Biochemist: The target is a thioredoxin family protein from Cytophagales.

Target sequence: MIFVKKHFTLQNRYVYRNEYMPLTRFRLPFVLTLCFALSSLAVWAQQENADEAFQQAAEHHRPVLLVFAGSDWCAPCIHFEKKILAEHSFQEFAGANLVLLKADFPQRTRQPDSLRKQNEALAEKYNPTGIFPYILVLRDNGNVVKILNYHNESPAQFIDEIKPLLLP

Starting minibinder: MEEEIKEIIEEYRYYKKKKERGELADFNNFDAPQPTQESIRGYMMYRRAERKLEEKGLDEYLNQ

Computed backbone of the complex, before any changes:
Amino acid sequence: MIFVKKHFTLQNRYVYRNEYMPLTRFRLPFVLTLCFALSSLAVWAQQENADEAFQQAAEHHRPVLLVFAGSDWCAPCIHFEKKILAEHSFQEFAGANLVLLKADFPQRTRQPDSLRKQNEALAEKYNPTGIFPYILVLRDNGNVVKILNYHNESPAQFIDEIKPLLLP
Amino acid sequence: MEEEIKEIIEEYRYYKKKKERGELADFNNFDAPQPTQESIRGYMMYRRAERKLEEKGLDEYLNQ
């Protein structure tokens, strides 16, 4: 069954761009290339590469929010994603104040070997018992500031828990 | 053989046997059962053991 493919397709359409490109206009290759180039700078690209995440955290003086998830088998992880990470208010806050790093362990999605090895190394260091979901606030040097427990807070309440941990 | 190296090899073989018996979580496998806390921890320990062998240049023991 191809549920995983439908999930990725939905995420790749995060802005409903179908209305952005009407048939009555020229569909130039350069317009599509420019849109892809802009979207390649999105926060989503930074969420998977740990070296880039810590480099950006140091460069911008921001903490890293490290999230261990099982995106296609972990029901509480999926709930947290929908209620917090996917919410617009949290995405605005995170984009301005955090570097979000997602260490995903999918079961029904093929993951590149380098990404899998990275996420396993992160888990060895930060989540050796394999708790899912597991949410940590780290400094740019990798030091753990706080382990967050999600208890069905609103996005605003979850943001308020993080705000005191921001660097001045 | 140093005692530390012997322990690394023994740890790897212990978890490789668990993997062969289907006792570890099996990510990237559509047909695998739902992982449990114990099978996830076992997977993490197996991957850690593999990394220890690689870091020591003991790749010859992988897949044994």

All structures and binding effects here are computed, not measured.

The binder's A32 and Q37 hydrogen-bond to target Q107 and T129 respectively, and its R47 forms a salt bridge with target E120. Is A32L/Q37S/R47D an upgrade for binding?

Structural biologist: No, it's a large predicted downgrade, with no reliable bound arrangement. Aspartate may repel the target's E120, but the swaps' effects can't be separated. The start remains the baseline.

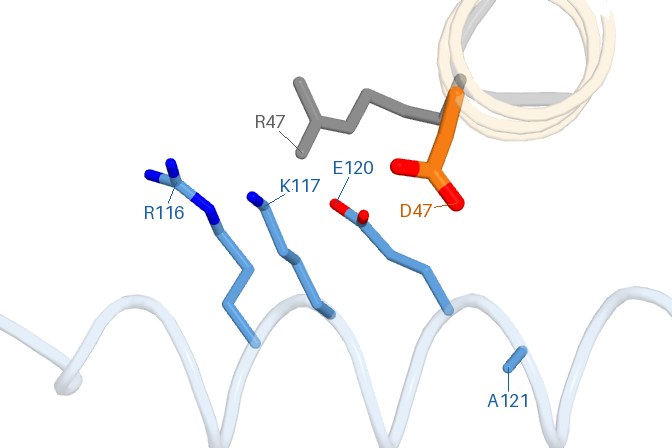
R47D overlaid on the starting pose, with the old side chain gray, the new one orange, and target R116, K117, E120 and A121 blue. These views use one predicted model apiece and draw its polar contacts as dashes; a bond that most other predictions lack is treated as absent in the text.

Biochemist: Binder F27 rests against target W73, F105 and P106, while its F30 meets target R108 and its P33 backbone bonds to target Q107. Does F27V/F30D/P33L make a better binder?

Structural biologist: No, a much worse one is predicted, and its placement is uncertain. Removing both aromatic rings plausibly leaves the binder's loop poorly anchored.

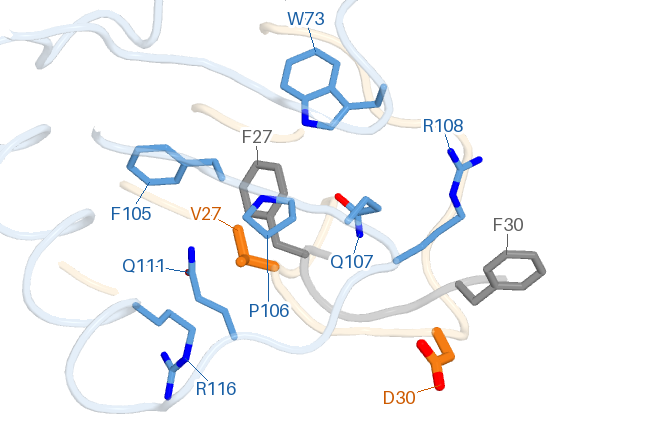
F27V and F30D with target W73, F105, P106 and R108.

Biochemist: R48, in the binder's second helix, forms a salt bridge with target E124. Should I expect R48F to boost binding?

Structural biologist: Yes, a large boost is predicted. The ring lies against target A123, E124 and P128, suggesting that covering this patch's nonpolar atoms is worth more than pairing charges. This becomes the baseline.

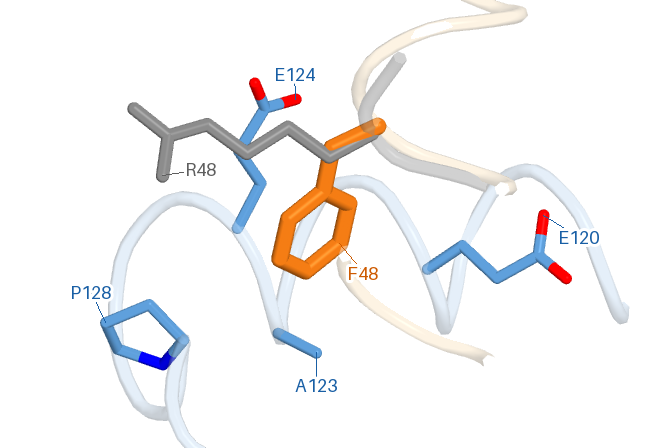
R48F, with the old binder overlaid on the new pose, beside target A123, E124 and P128.

Biochemist: With binder F48 covering those residues, how does F48V stack up against the baseline?

Structural biologist: Far behind it in predicted binding. Valine keeps only target E124, and is probably too short to reach the rest.

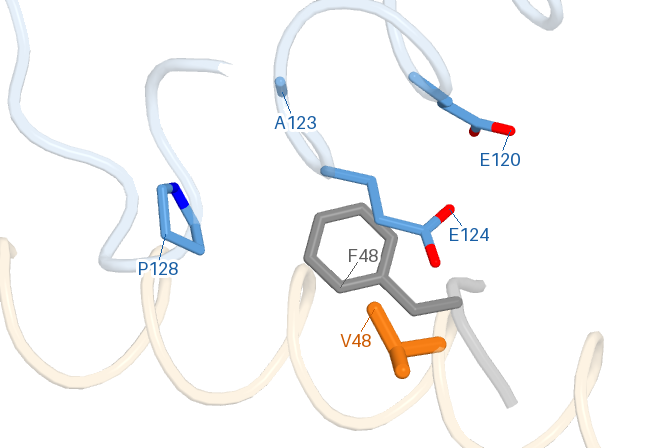
F48V with target A123, E124 and P128.

Biochemist: The binder's K52, further along that helix, just grazes target E124. What does K52E do to predicted affinity?

Structural biologist: Predicted affinity falls. Glutamate finds no lasting contact, and its negative charge is probably unwelcome near the target's acidic helix.

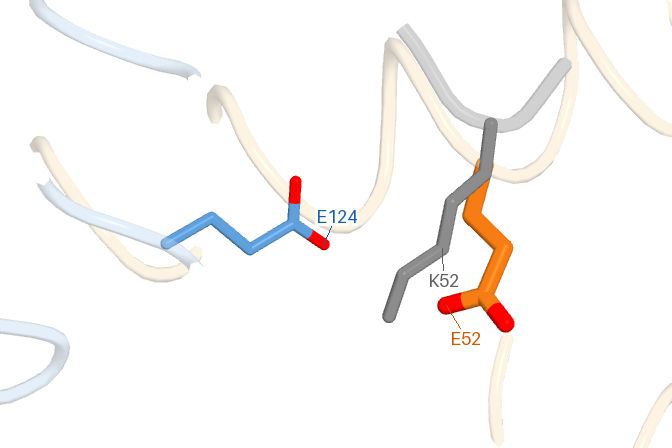
K52E with target E124.

Biochemist: Binder loop residue P33 bonds to target Q107 through its backbone. Does P33A favour or disfavour binding?

Structural biologist: It's predicted to do neither. Alanine makes the same bond, so the proline ring seems dispensable. The baseline keeps proline.

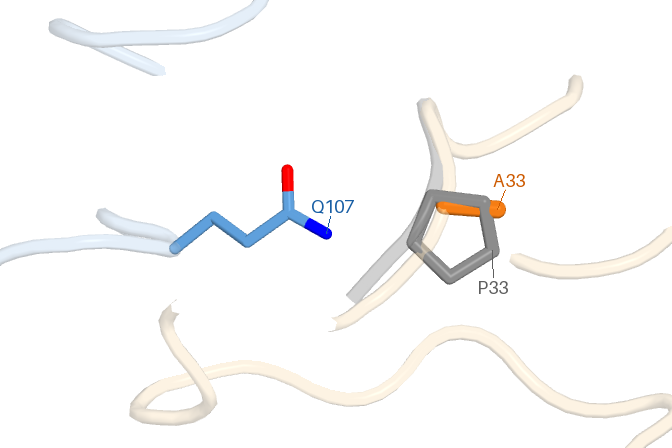
P33A with target Q107.

Biochemist: Back to binder F48, on target A123, E124 and P128. Is F48M an upgrade?

Structural biologist: No, it's a steep predicted downgrade. Like valine, methionine retains only target E124. Being hydrophobic is apparently insufficient, and the ring's broad, flat shape may be what fits.

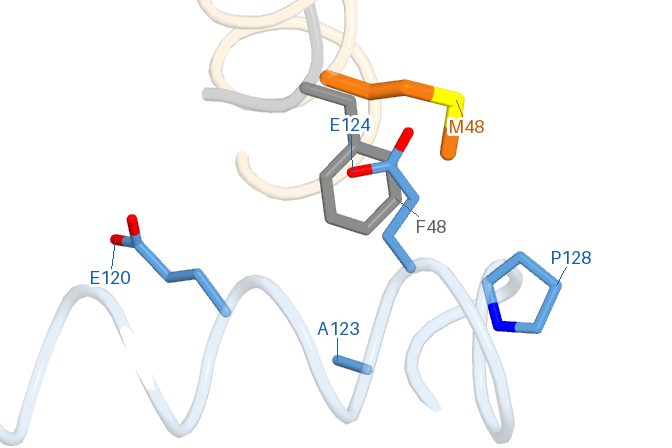
F48M with target A123, E124 and P128.

Biochemist: N29 in the binder's loop pairs backbone to backbone with target Q107. Does N29L make a better binder?

Structural biologist: No, it's predicted to be about the same, and isn't kept. The bond survives, as it needs no particular side chain, though binder A32 loses its own bond to target Q107.

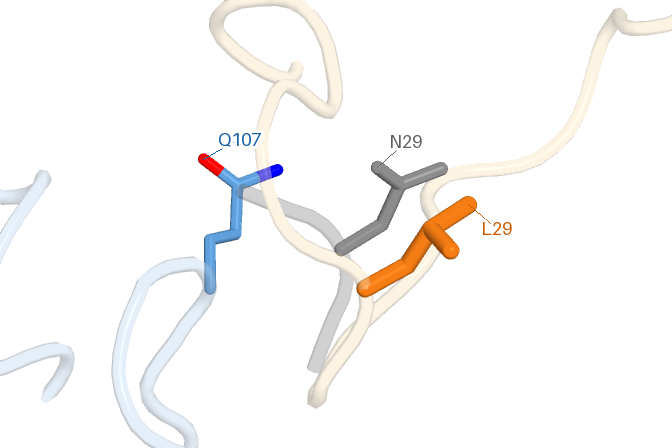
N29L with target Q107.

Biochemist: Y43, on the binder's second helix, leans against target E120 and hydrogen-bonds to it. Should I expect a boost from Y43F?

Structural biologist: No, expect a decline. Phenylalanine only brushes target F105 and E120. It lacks the hydroxyl for that bond, which likely explains the loss.

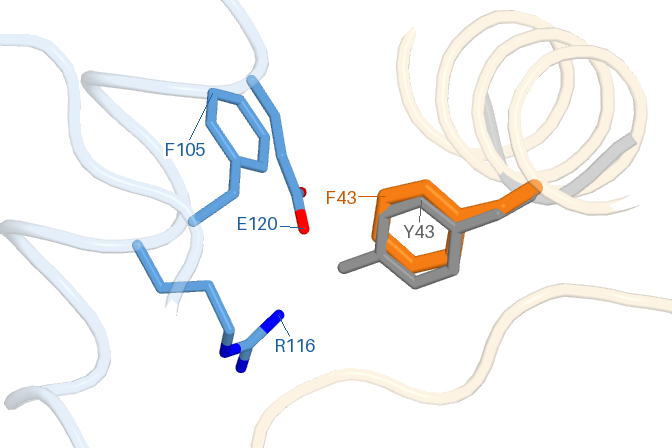
Y43F with target F105, R116 and E120.

Biochemist: Binder F27 sits against target W73, F105, P106 and Q107, and the backbones of binder N29 and P33 bond to that glutamine. How does F27Q/N29T/P33Y compare with the baseline?

Structural biologist: It's predicted to fall far behind, with no dependable docking. Positions 29 and 33 tolerate other swaps, so I suspect the lost phenylalanine, though this variant doesn't isolate it.

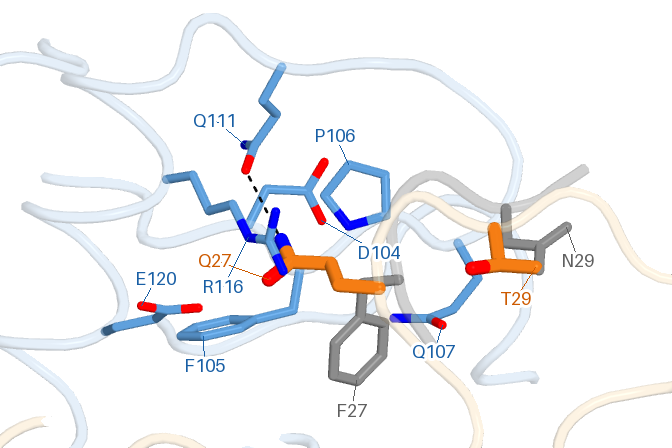
F27Q and N29T with target F105, P106 and Q107.

Biochemist: F27M/N28L/F48N replaces the binder's rings at 27 and 48, plus its N28, which bonds to the backbones of target P106, Q107 and Q111. How does predicted affinity change?

Structural biologist: Predicted affinity falls sharply. Methionine keeps only target Q107, leucine meets target R116, and asparagine keeps only target E124. Both aromatic footprints shrink and several hydrogen bonds disappear, so the damage may be shared.

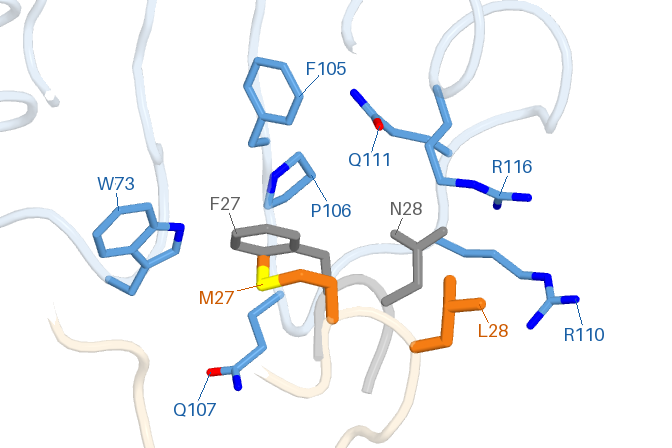
F27M and N28L with target W73, F105, P106, Q107 and R116.

Biochemist: R51, on the binder's second helix, touches target A121 and forms a salt bridge with target E124. Does R51W favour or disfavour binding?

Structural biologist: It strongly disfavours binding in the prediction. Tryptophan spreads across target K117, E120, A121 and E124, but wider contact with this charged surface apparently can't replace the salt bridge.

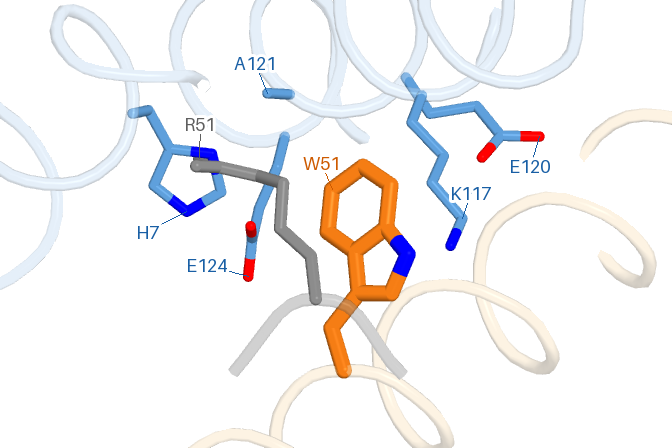
R51W with target K117, E120, A121 and E124.

Biochemist: F30 in the binder's loop lies against target R108. Is F30P an upgrade?

Structural biologist: Yes, it's a predicted upgrade, and joins R48F in the baseline. Proline touches the same residue, so the contacts don't explain the gain. It may stiffen the loop in a shape suited to binding.

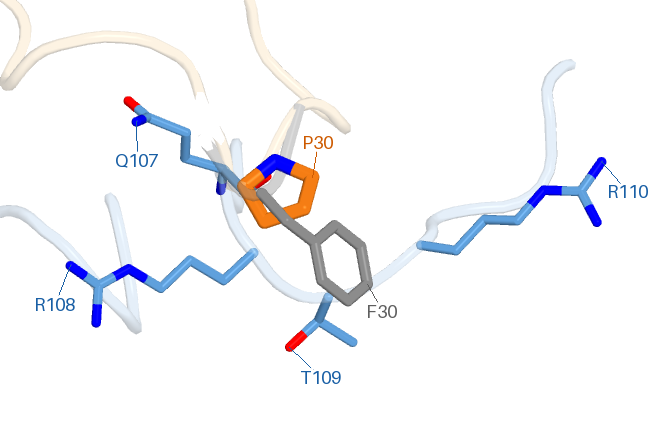
F30P with target Q107, R108 and T109.

Biochemist: M45, in the binder's second helix, has no consistent target contact. Does M45K make a better binder?

Structural biologist: No, the prediction is essentially unchanged, probably because lysine doesn't engage the target either. The baseline stays.

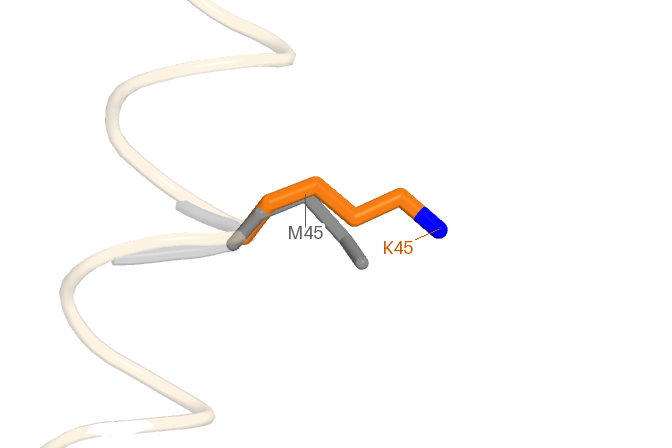
M45K, with no target residue near enough to draw.

Biochemist: Binder N28 pairs its backbone with target P106 and Q107, while its side chain bonds to target Q111. Should N28G boost binding?

Structural biologist: No, expect no real change. Glycine gives up the side-chain bond but keeps the backbone pairing, which seems to matter more. The baseline again stays.

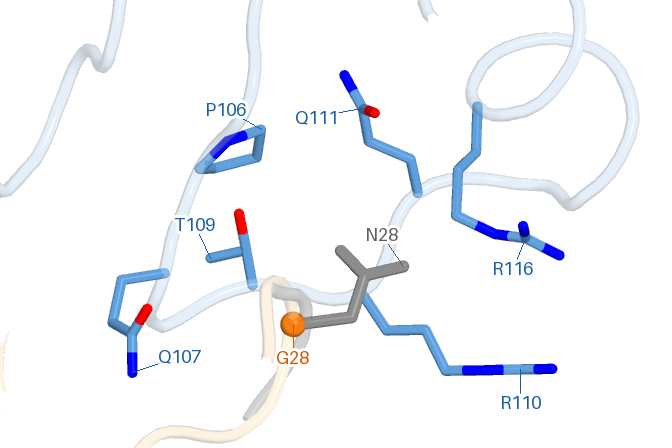
N28G with target P106, Q107 and Q111.

Biochemist: Binder P30 touches target R108, its A32 bonds to target Q107, and its Q37 bonds to the backbones of target T129 and G130. How does P30L/A32D/Q37E stack up?

Structural biologist: Far behind the baseline in predicted binding. Leucine meets target R108 and T109, and aspartate bonds to target Q107, but glutamate merely skims target F132. Binder N28 also loses its backbone pairing. A shifted loop could contribute, as could glutamate's inability to donate glutamine's hydrogen bonds.

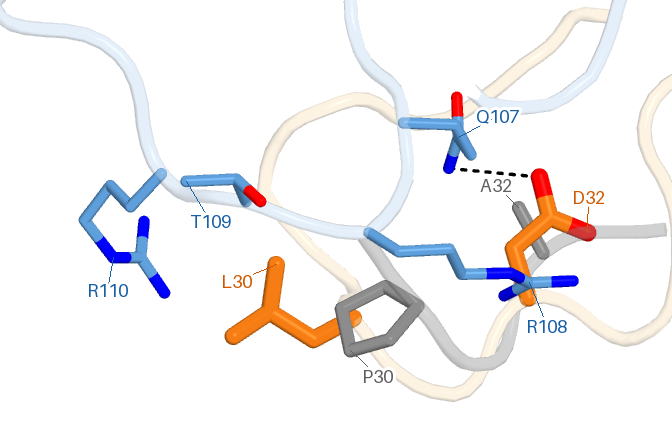
P30L and A32D with target Q107, R108 and T109.

Biochemist: F27Q/Q37H/M44F changes the binder's loop ring, that same glutamine, and its helical M44, which nestles among target F105, A123, G130 and F132. What happens to predicted affinity?

Structural biologist: Predicted affinity drops steeply. The new phenylalanine keeps methionine's partners, and histidine bonds to target G130. Binder Q27 contacts target P106, Q111 and R116 but leaves target W73 and F105, and binder N28 loses its bonds. The disturbed loop is a plausible cause, though no swap is isolated.

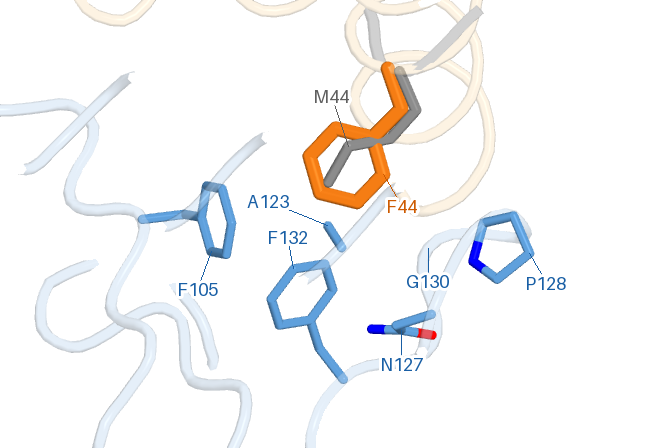
M44F with target F105, A123, G130 and F132.

Biochemist: Take binder F27 alone, against target W73, F105 and P106. Does F27I favour or disfavour binding?

Structural biologist: It's predicted to disfavour binding heavily. Isoleucine makes only glancing contact with those residues, and binder Q37 loses its bond to target T129. A smaller, branched side chain apparently can't fill the ring's place.

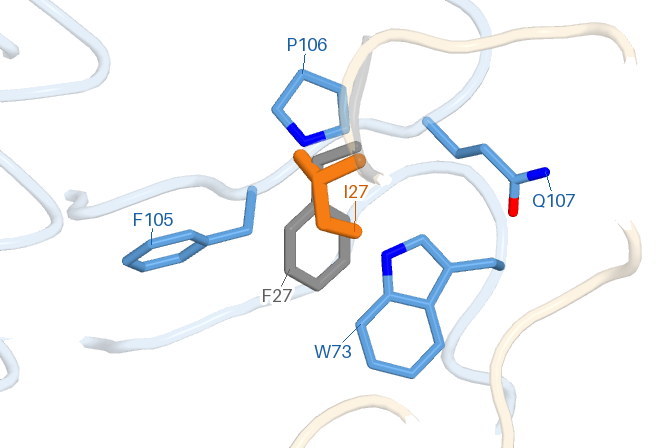
F27I with target W73, F105 and P106.

Biochemist: Binder N28 bonds to target P106, Q107 and Q111, its M44 meets target F105, A123, G130 and F132, and its M45 has no regular partner. Is N28G/M44F/M45K an upgrade?

Structural biologist: Yes, it's a predicted upgrade, and all three swaps are kept. Glycine preserves the backbone pairing, lysine stays uninvolved, and binder N29 gains a bond to target Q107. Phenylalanine has methionine's partners but may fill the space better. The other swaps are each neutral alone, which points to M44F, though a combined effect remains possible.

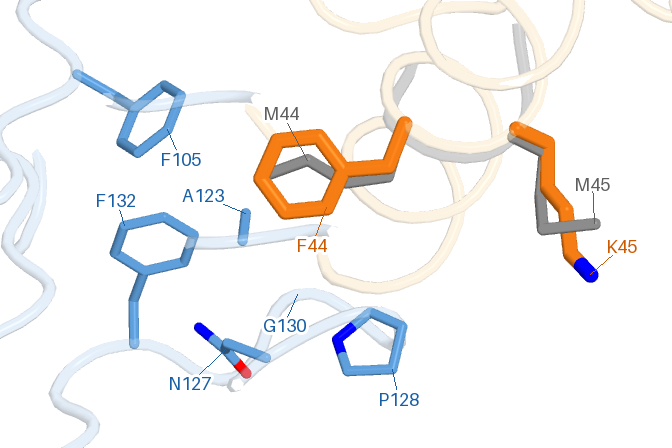
M44F and M45K with target F105, A123, G130 and F132.

Biochemist: Which design is best overall?

Structural biologist: That one, carrying N28G/F30P/M44F/M45K/R48F. It's predicted to bind far better than the start, with a confidently modelled interface.

Final sequence: MEEEIKEIIEEYRYYKKKKERGELADFGNPDAPQPTQESIRGYFKYRFAERKLEEKGLDEYLNQ

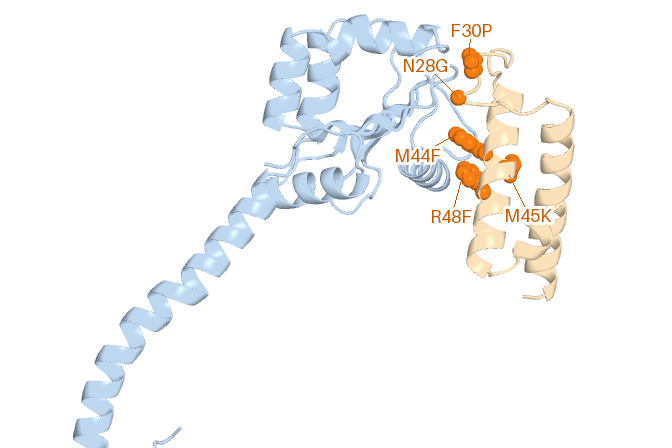
The final complex, with the target pale blue, the binder pale orange, and side chains that differ from the start as orange spheres.

Biochemist: What does this target want from a binder?

Structural biologist: The predictions favour phenylalanine at binder position 27, against target W73 and F105, and at 48, against target A123, E124 and P128. It probably also suits 44, beside target F105 and F132.

Along the binder's helix, they favour polar partners for the target's glutamates: tyrosine at 43 for E120 and arginine at 51 for E124. Binder R47 and Q37 look worth keeping, although they change only alongside other swaps. In the binder's loop, proline is preferred at 30, while 28, 29 and 33 bond through their backbones around target Q107 and allow some variation.

The predictions argue against nonaromatic replacements at binder positions 27 and 48, tryptophan at 51, negative charge near target E120 and E124, and combinations that disrupt the loop's backbone pairing.